The site on this cupin domain-containing protein from Bacillaceae posed a mixed chemical problem. Lysines and an arginine, whose charged tips favor water or an acidic partner, lay alongside histidines and small nonpolar side chains on a surface of strands and loops. A binder had to cover the nonpolar parts without stranding the polar ones.

Target sequence: MEIKNISDFTNDNKVLKKVVYRTDYSTTVLVKLAPGGEVAEHNHPKHDIFVQVVGGEVKFVVNGEEHELSKDHLLRLEGHEKVSLQNNTEADATVYIILSKQ

Starting binder sequence: SITLKALFEILKEGVEEMKKNGASREEVQEYAYRFGDAAEEVMKRQRQQGQQQQQQEDEEFENMSADDLGWLYVFFYLDA

Backbone model:
Amino acid sequence: MEIKNISDFTNDNKVLKKVVYRTDYSTTVLVKLAPGGEVAEHNHPKHDIFVQVVGGEVKFVVNGEEHELSKDHLLRLEGHEKVSLQNNTEADATVYIILSKQ
Amino acid sequence: SITLKALFEILKEGVEEMKKNGASREEVQEYAYRFGDAAEEVMKRQRQQGQQQQQQEDEEFENMSADDLGWLYVFFYLDA
Repeated sequence: MEIKNISDFTNDNKVLKKVVYRTDYSTTVLVKLAPGGEVAEHNHPKHDIFVQVVGGEVKFVVNGEEHELSKDHLLRLEGHEKVSLQNNTEADATVYIILSKQ
Repeated sequence: SITLKALFEILKEGVEEMKKNGASREEVQEYAYRFGDAAEEVMKRQRQQGQQQQQQEDEEFENMSADDLGWLYVFFYLDA
């Protein structure tokens, strides 16, 4: 059993990307975006992707479509889908991502 | 026998050569993913031959499989 606190994941940059847990079949990642922080377009082949916006508001661009998601919004992506993230607000945003191997 | 660290260094070198030759970001991503698949086949062969698990891996590669190297490069390193 491993217990961690999101508040313990910090750095001095506009974007924090950290692996939280890794098992044989899954990887979980924490993304924190200060105002103006971005994650460039990417995908995760051979994975199912599950996302929770933990706090703040993040613009997700998926298949060229923009989706403004905020606290407690959940998103599921297929591994071939390309996604980018942008924090266009004046508040910090936090996203938790679970990558499950197909 | 080869380690995940050695494979990741080979991936980084391959990507740098592609960038030098004008490869697009999408071409680099596709290469990285295909590299991960190929690396996993190499590591499977080593396991079947009983040649691995005695080598020291850096802490950052613990619990990782070789097929993760591609997306990890793309997500954490490509735009750094």

Every structure and outcome described here was computed, and none was tested experimentally.

The starting binder met the target's loops between E41 and K82 with helix 2, the target's R22 with a connecting loop, and mainly strand residues and histidines with helix 3. Each round applied a set of edits to the reference, meaning the best design up to that point, initially the starting binder. Edited residues always belong to the binder, and their contact partners to the target.

## Round 1

E26W/Y33L/F75S altered both interface helices. In helix 2, E26 had formed a salt bridge with target K82, while Y33 hydrogen-bonded to N43 and rested on P45. In helix 3, F75 had packed against K17, V29, H42 and H44, with a backbone hydrogen bond to K17. The variant underperformed by a wide margin in silico and could not be placed reliably on the target. Removing a charge pair and two aromatic rings at once probably cost too much of the interface.

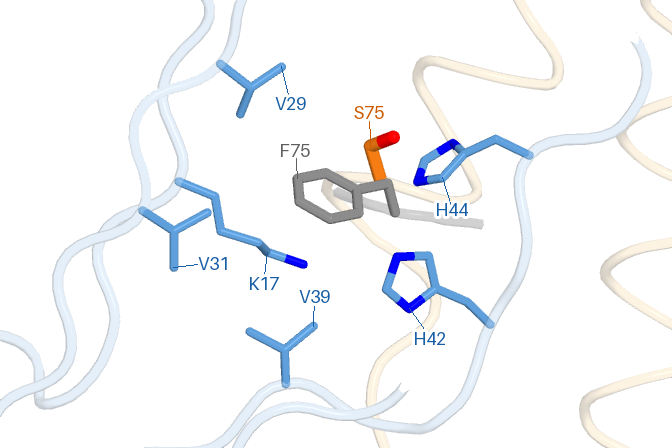
F75S near target K17, V29, H42 and H44, with the old side chain in gray, the new one in orange and target residues in blue. Each close-up shows one of several predicted models, with close polar atoms joined by dashes; the description keeps to bonds found in a majority of the models.

## Round 2

Q29H/E62F/S65A replaced a helix 2 glutamine that grazed target E41, H42 and N43, and two loop residues: E62, whose backbone hydrogen-bonded to R22, and S65, which hydrogen-bonded to K101. The result was a poorer predicted binder. H29 packed against H42, but both loop hydrogen bonds disappeared, as did the salt bridge from binder E26 to target K82. Those polar losses plausibly outweighed the added packing.

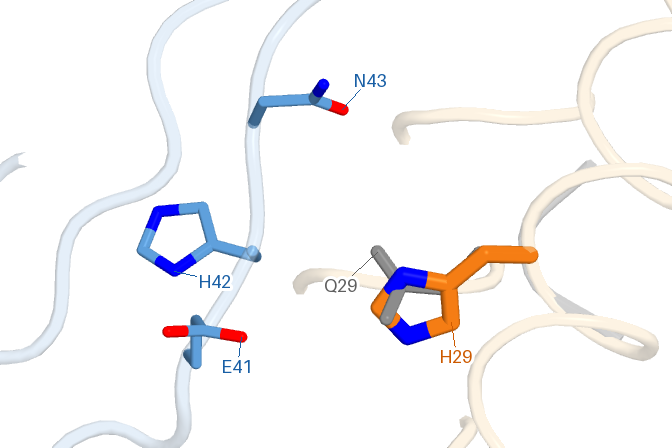
Q29H beside target E41, H42 and N43.

## Round 3

In E60Q/E62Y/F76Y, the loop's E60 had only brushed target R22, E62 had made its backbone hydrogen bond to R22, and F76 in helix 3 had lain against K17 and V19. The combination was computed to be strongly unfavorable, with no dependable binding mode. Removing two acids near an arginine may have hurt, as may adding a hydroxyl to a ring that packed on valine.

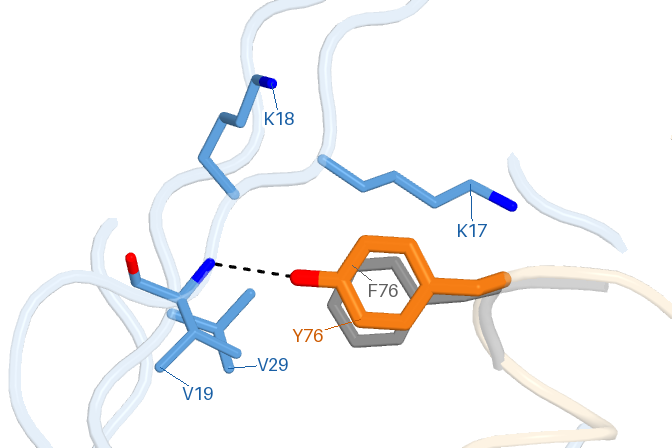
F76Y with target K17, K18, V19 and V29.

## Round 4

R25K/Y33L/W71N changed R25 of helix 2, which had hydrogen-bonded to the backbone of target E41, and Y33, the partner of N43 and P45. It also replaced W71 of helix 3, which had covered T27, H44, H47 and L99. This was a far poorer predicted binder, and its position on the target was uncertain. Asparagine offers little of tryptophan's broad nonpolar face, a likely cost, although the other edits could also have contributed.

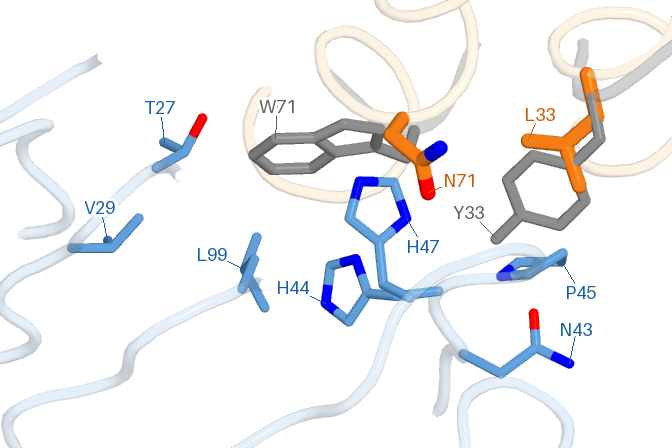
W71N and Y33L with target T27, N43, H44, P45, H47 and L99.

## Round 5

Q29M/Y33F/K44R lay wholly in helix 2. Q29 had skimmed target E41, H42 and N43, Y33 had hydrogen-bonded to N43 and packed on P45, and binder K44 had no persistent partner. The variant outperformed the reference in silico and replaced it. M29 packed against H42, F33 lay on N43 and P45 without the hydrogen bonds, and R44 still made no lasting contact. Nonpolar cover may suit this target loop, and the tyrosine hydroxyl appeared dispensable.

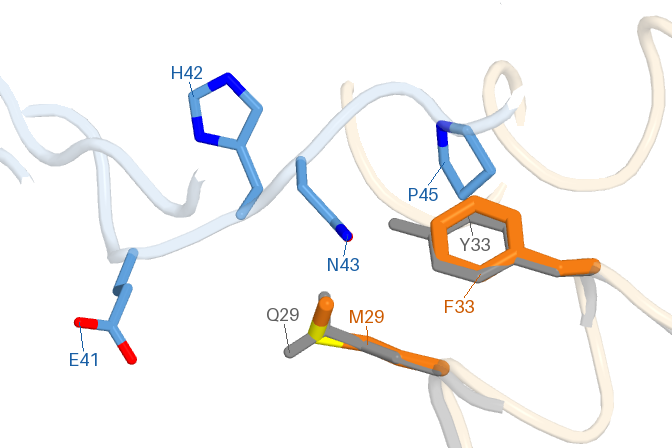
Y33F and Q29M beside target E41, H42, N43 and P45.

## Round 6

G36A/L72Y/A80Q involved little existing contact. L72 in helix 3 had just reached target R22, while G36 in helix 2 and the terminal A80 had no regular partners. The edits were computed to be favorable and were carried forward. Y72 lightly touched V19 and R22, binder F76 gained packing on target K18, and A36 and Q80 remained without partners. The extra packing may have helped, as may alanine's greater helix propensity relative to glycine.

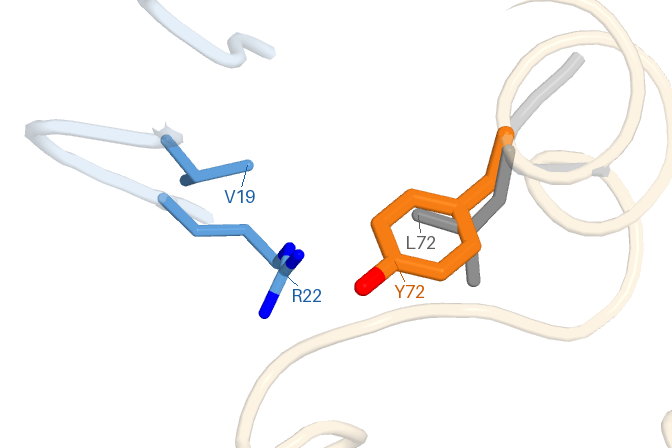
L72Y near target V19 and R22.

## Round 7

R25K/E26F/N63W edited the helix 2 pair that bonded to target E41 and K82, along with loop residue N63, which had packed against R22. The design underperformed severely in silico, yielding no trustworthy complex. Phenylalanine cannot form a salt bridge, lysine has fewer hydrogen-bond donors than arginine, and tryptophan may have crowded the loop. These possible causes could not be separated.

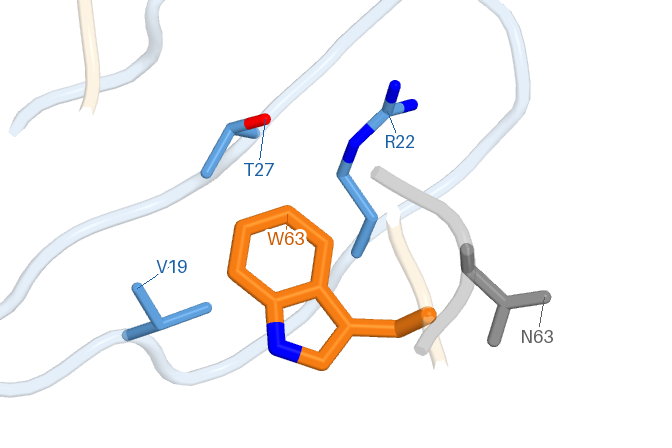
N63W with target V19, R22 and T27.

## Round 8

D68N/W71Q/D79W changed two helix 3 residues and one in the tail. D68 had formed a salt bridge with target K101, W71 had packed on T27, H44 and L99, and D79 had grazed A40. The set was computed to be highly unfavorable, and no reliable placement emerged. As in round 4, an amide had replaced the indole of W71, and here a neighboring charge pair was removed too, probably weakening the hold of helix 3.

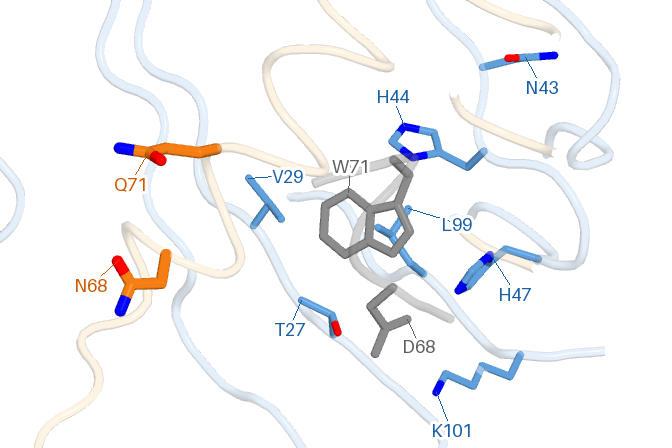
W71Q and D68N, superposed on the earlier design's pose, with target T27, H44, L99 and K101.

## Round 9

N63V/M64L/Y72W centered on target R22. Loop residues N63 and M64 had packed against it, and Y72 had touched it and V19 lightly. The variant was a poorer predicted binder. W72 packed on V19 and R22, L64 kept its contact, and binder D68 gained a salt bridge with R22. However, V63 largely withdrew from R22 and binder F76 lost target K18, so the new contacts seem not to have paid for the old.

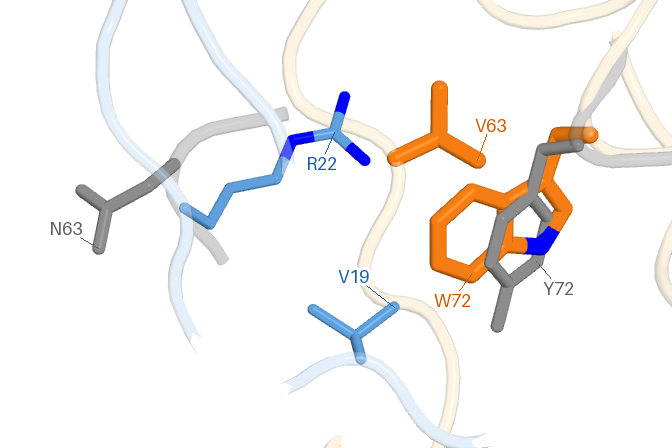
Y72W and N63V beside target V19 and R22.

## Round 10

E62W/F75L/D79I replaced the glutamate whose backbone bonded to target R22, the phenylalanine set among K17, V29, H42 and H44, and the aspartate at the edge of A40. It fell far short of the reference in silico, with no credible binding mode. Leucine preserved nonpolar character at 75 but not the flat ring, which may matter against histidines. An aromatic residue at 62 had also accompanied the losses in rounds 2 and 3.

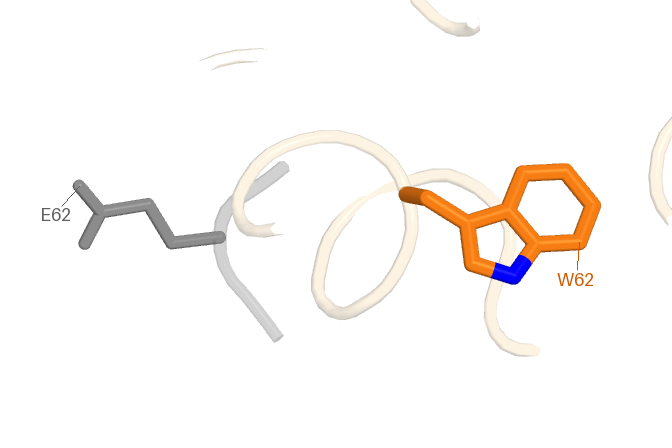
E62W, superposed on the earlier design's pose, with no target residue close enough to be drawn.

## Round 11

A6E/V28I/E62R changed A6 in helix 1 and V28 in helix 2, neither in steady contact with the target, and E62, which reached target R22 through its backbone. This was a better predicted binder and became the reference. R62 kept the backbone hydrogen bond despite the charge reversal, so that bond evidently needed no acidic side chain. E6 and I28 gained no partners, and the contacts did not explain the improvement.

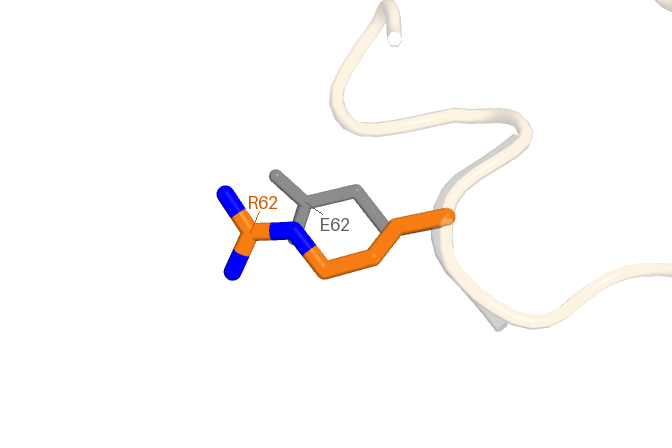
E62R, with no target residue near enough to be shown.

## Round 12

M29Q/F33Y/R62E restored three starting residues. M29 had packed on target H42, F33 had packed on N43 and P45, and the R62 backbone had bonded to R22. The reversion underperformed in silico. Y33 recovered its hydrogen bonds to N43, Q29 made only glancing contact, and E62 retained the backbone bond. Together with round 5, this suggested that nonpolar packing served better here than extra hydrogen bonds, although the change at 62 confounded the comparison.

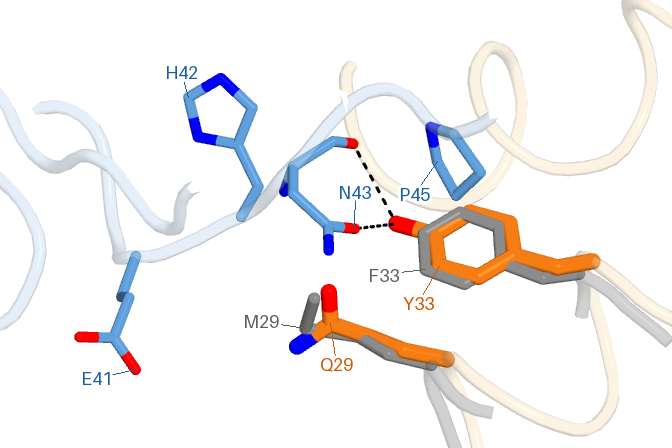
F33Y and M29Q with target E41, H42, N43 and P45.

## Round 13

R25K/F75Y/F76W made three conservative edits. R25 had bonded to the target's E41 backbone, F75 had packed on K17, V29, H42 and H44, and F76 had covered K17, K18 and V19. The outcome was computed to be very unfavorable, and the complex was poorly defined. Both rings grew and gained a polar group, which closely fitted positions may not accommodate, but the lysine could also have been responsible.

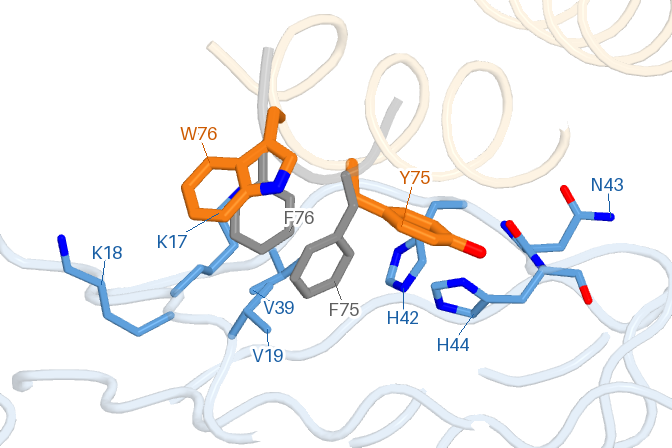
F75Y and F76W, superposed on the earlier design's pose, with target K17, K18, V19, H42 and H44.

## Round 14

F33H/D37W/F76S altered F33 on target N43 and P45, the helix 2 salt bridge from D37 to K46, and F76 on K17, K18 and V19. The variant was a much poorer predicted binder. H33 hydrogen-bonded to N43 and stayed on P45, W37 merely packed against K46, and S76 lost steady contact. Binder N63 and D68 gained hydrogen bonds to the target's R22 backbone and H47, respectively, while binder E26 approached the like-charged target E41. The new bonds probably could not offset that repulsion, the lost ring and the lost salt bridge.

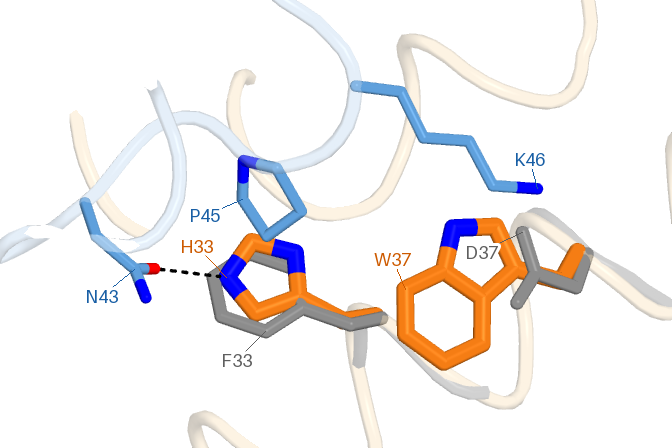
F33H and D37W beside target N43, P45 and K46.

## Round 15

R25K/D68G/F75Y acted on the hydrogen bond to target E41, a salt bridge to K101, and the ring among K17, V29, H42 and H44. The design underperformed greatly in silico and lacked a convincing placement. Glycine removed the charge and may have loosened helix 3. R25K and F75Y had also appeared together in round 13, so their individual effects remained unknown.

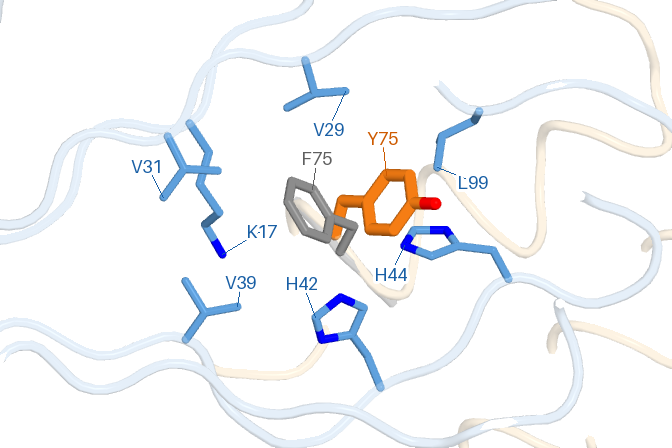
F75Y, superposed on the earlier design's pose, with target K17, V29, H42 and H44.

## Round 16

In E60K/D68S/F75W, the backbone of E60 had by then been hydrogen-bonding to target R22, D68 had paired with K101, and F75 had occupied its site by K17, V29, H42 and H44. The edits were computed to be strongly unfavorable, leaving the binding mode unresolved. Removing two acids and adding a lysine likely suited this basic surface poorly, and tryptophan may have been too large at 75.

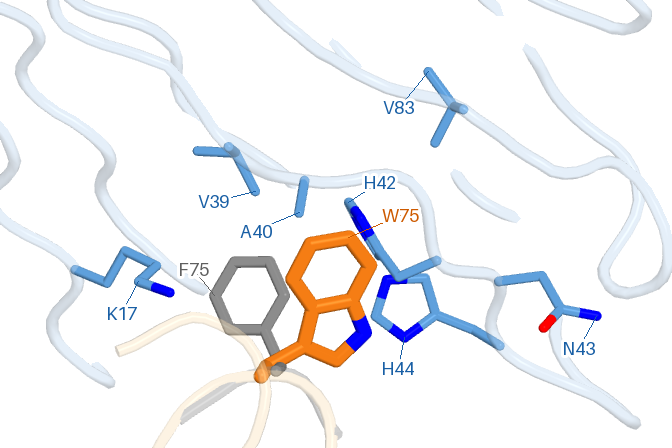
F75W, superposed on the earlier design's pose, with target K17, V39, H42 and H44.

## Round 17

D37E/N63D/D79Y changed the residues that paired with target K46, packed on R22 and brushed A40, respectively. A poorer predicted binder resulted. E37 preserved the salt bridge, D63 still packed on R22 without forming one, and Y79 had no lasting contact. So small a change in contacts gave no clear explanation.

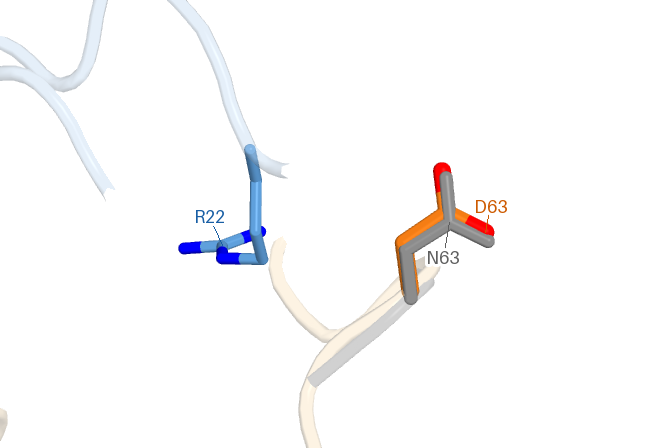
N63D next to target R22.

## Round 18

R25A/R62K/N63Q replaced the hydrogen-bond donor to the target's E41 backbone and two loop residues that contacted R22. It underperformed the reference by a large margin in silico. K62 and Q63 maintained their predecessors' contacts, whereas A25 made none and binder M29 lost its packing on target H42. This pointed to R25 as the likeliest cause, perhaps because it held that end of helix 2 against the target loop.

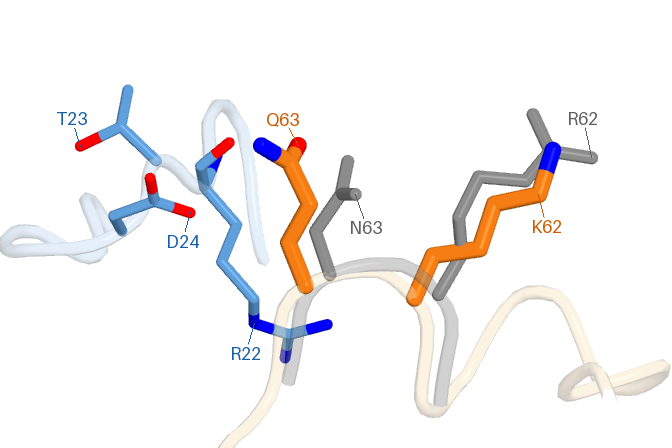
N63Q and R62K with target R22, T23 and D24.

## The design and its site

The best design overall came from round 11 and combined Q29M/Y33F/K44R, G36A/L72Y/A80Q and A6E/V28I/E62R. It was a far better predicted binder than the starting design, with a confidently modelled interface.

Final binder sequence: SITLKELFEILKEGVEEMKKNGASREEIMEYAFRFADAAEEVMRRQRQQGQQQQQQEDEEFRNMSADDLGWYYVFFYLDQ

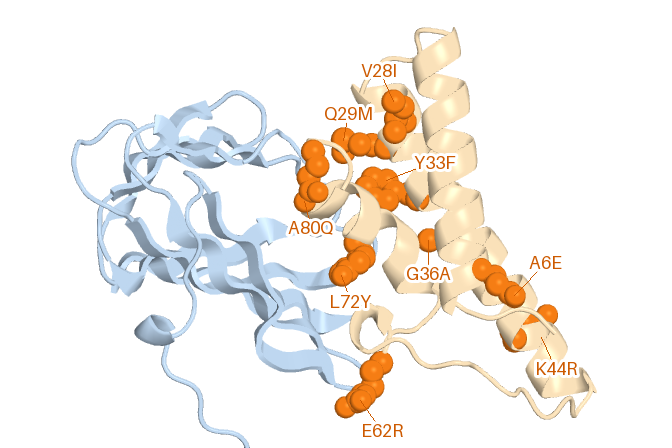
The whole final complex, with the target in pale blue, the binder in pale orange and side chains that differ from the start as orange spheres.

Because edits always came in groups, the preferences at single positions remained inferences. The predictions favored an aromatic core on binder helix 3: W71 against target T27, H44 and L99, F75 against K17, V29, H42 and H44, and F76 against K17, K18 and V19. Every variant that altered one of these rings fared much worse, even with another aromatic residue.

Around that core, the predictions favored acids facing the target's lysines, with binder E26 at K82, D37 at K46, and D67 and D68 at K101, supported by the hydrogen bond from S65. On helix 2 they favored R25 for the target's E41 backbone, and nonpolar M29 and F33 over H42, N43 and P45. The binder loop held target R22 through backbone hydrogen bonds at 60 and 62 and packing by N63 and M64.

The changes to avoid, on this computed evidence, were resizing the helix 3 rings, removing the acids paired with lysines, replacing R25 even with lysine, and placing aromatic side chains at 62.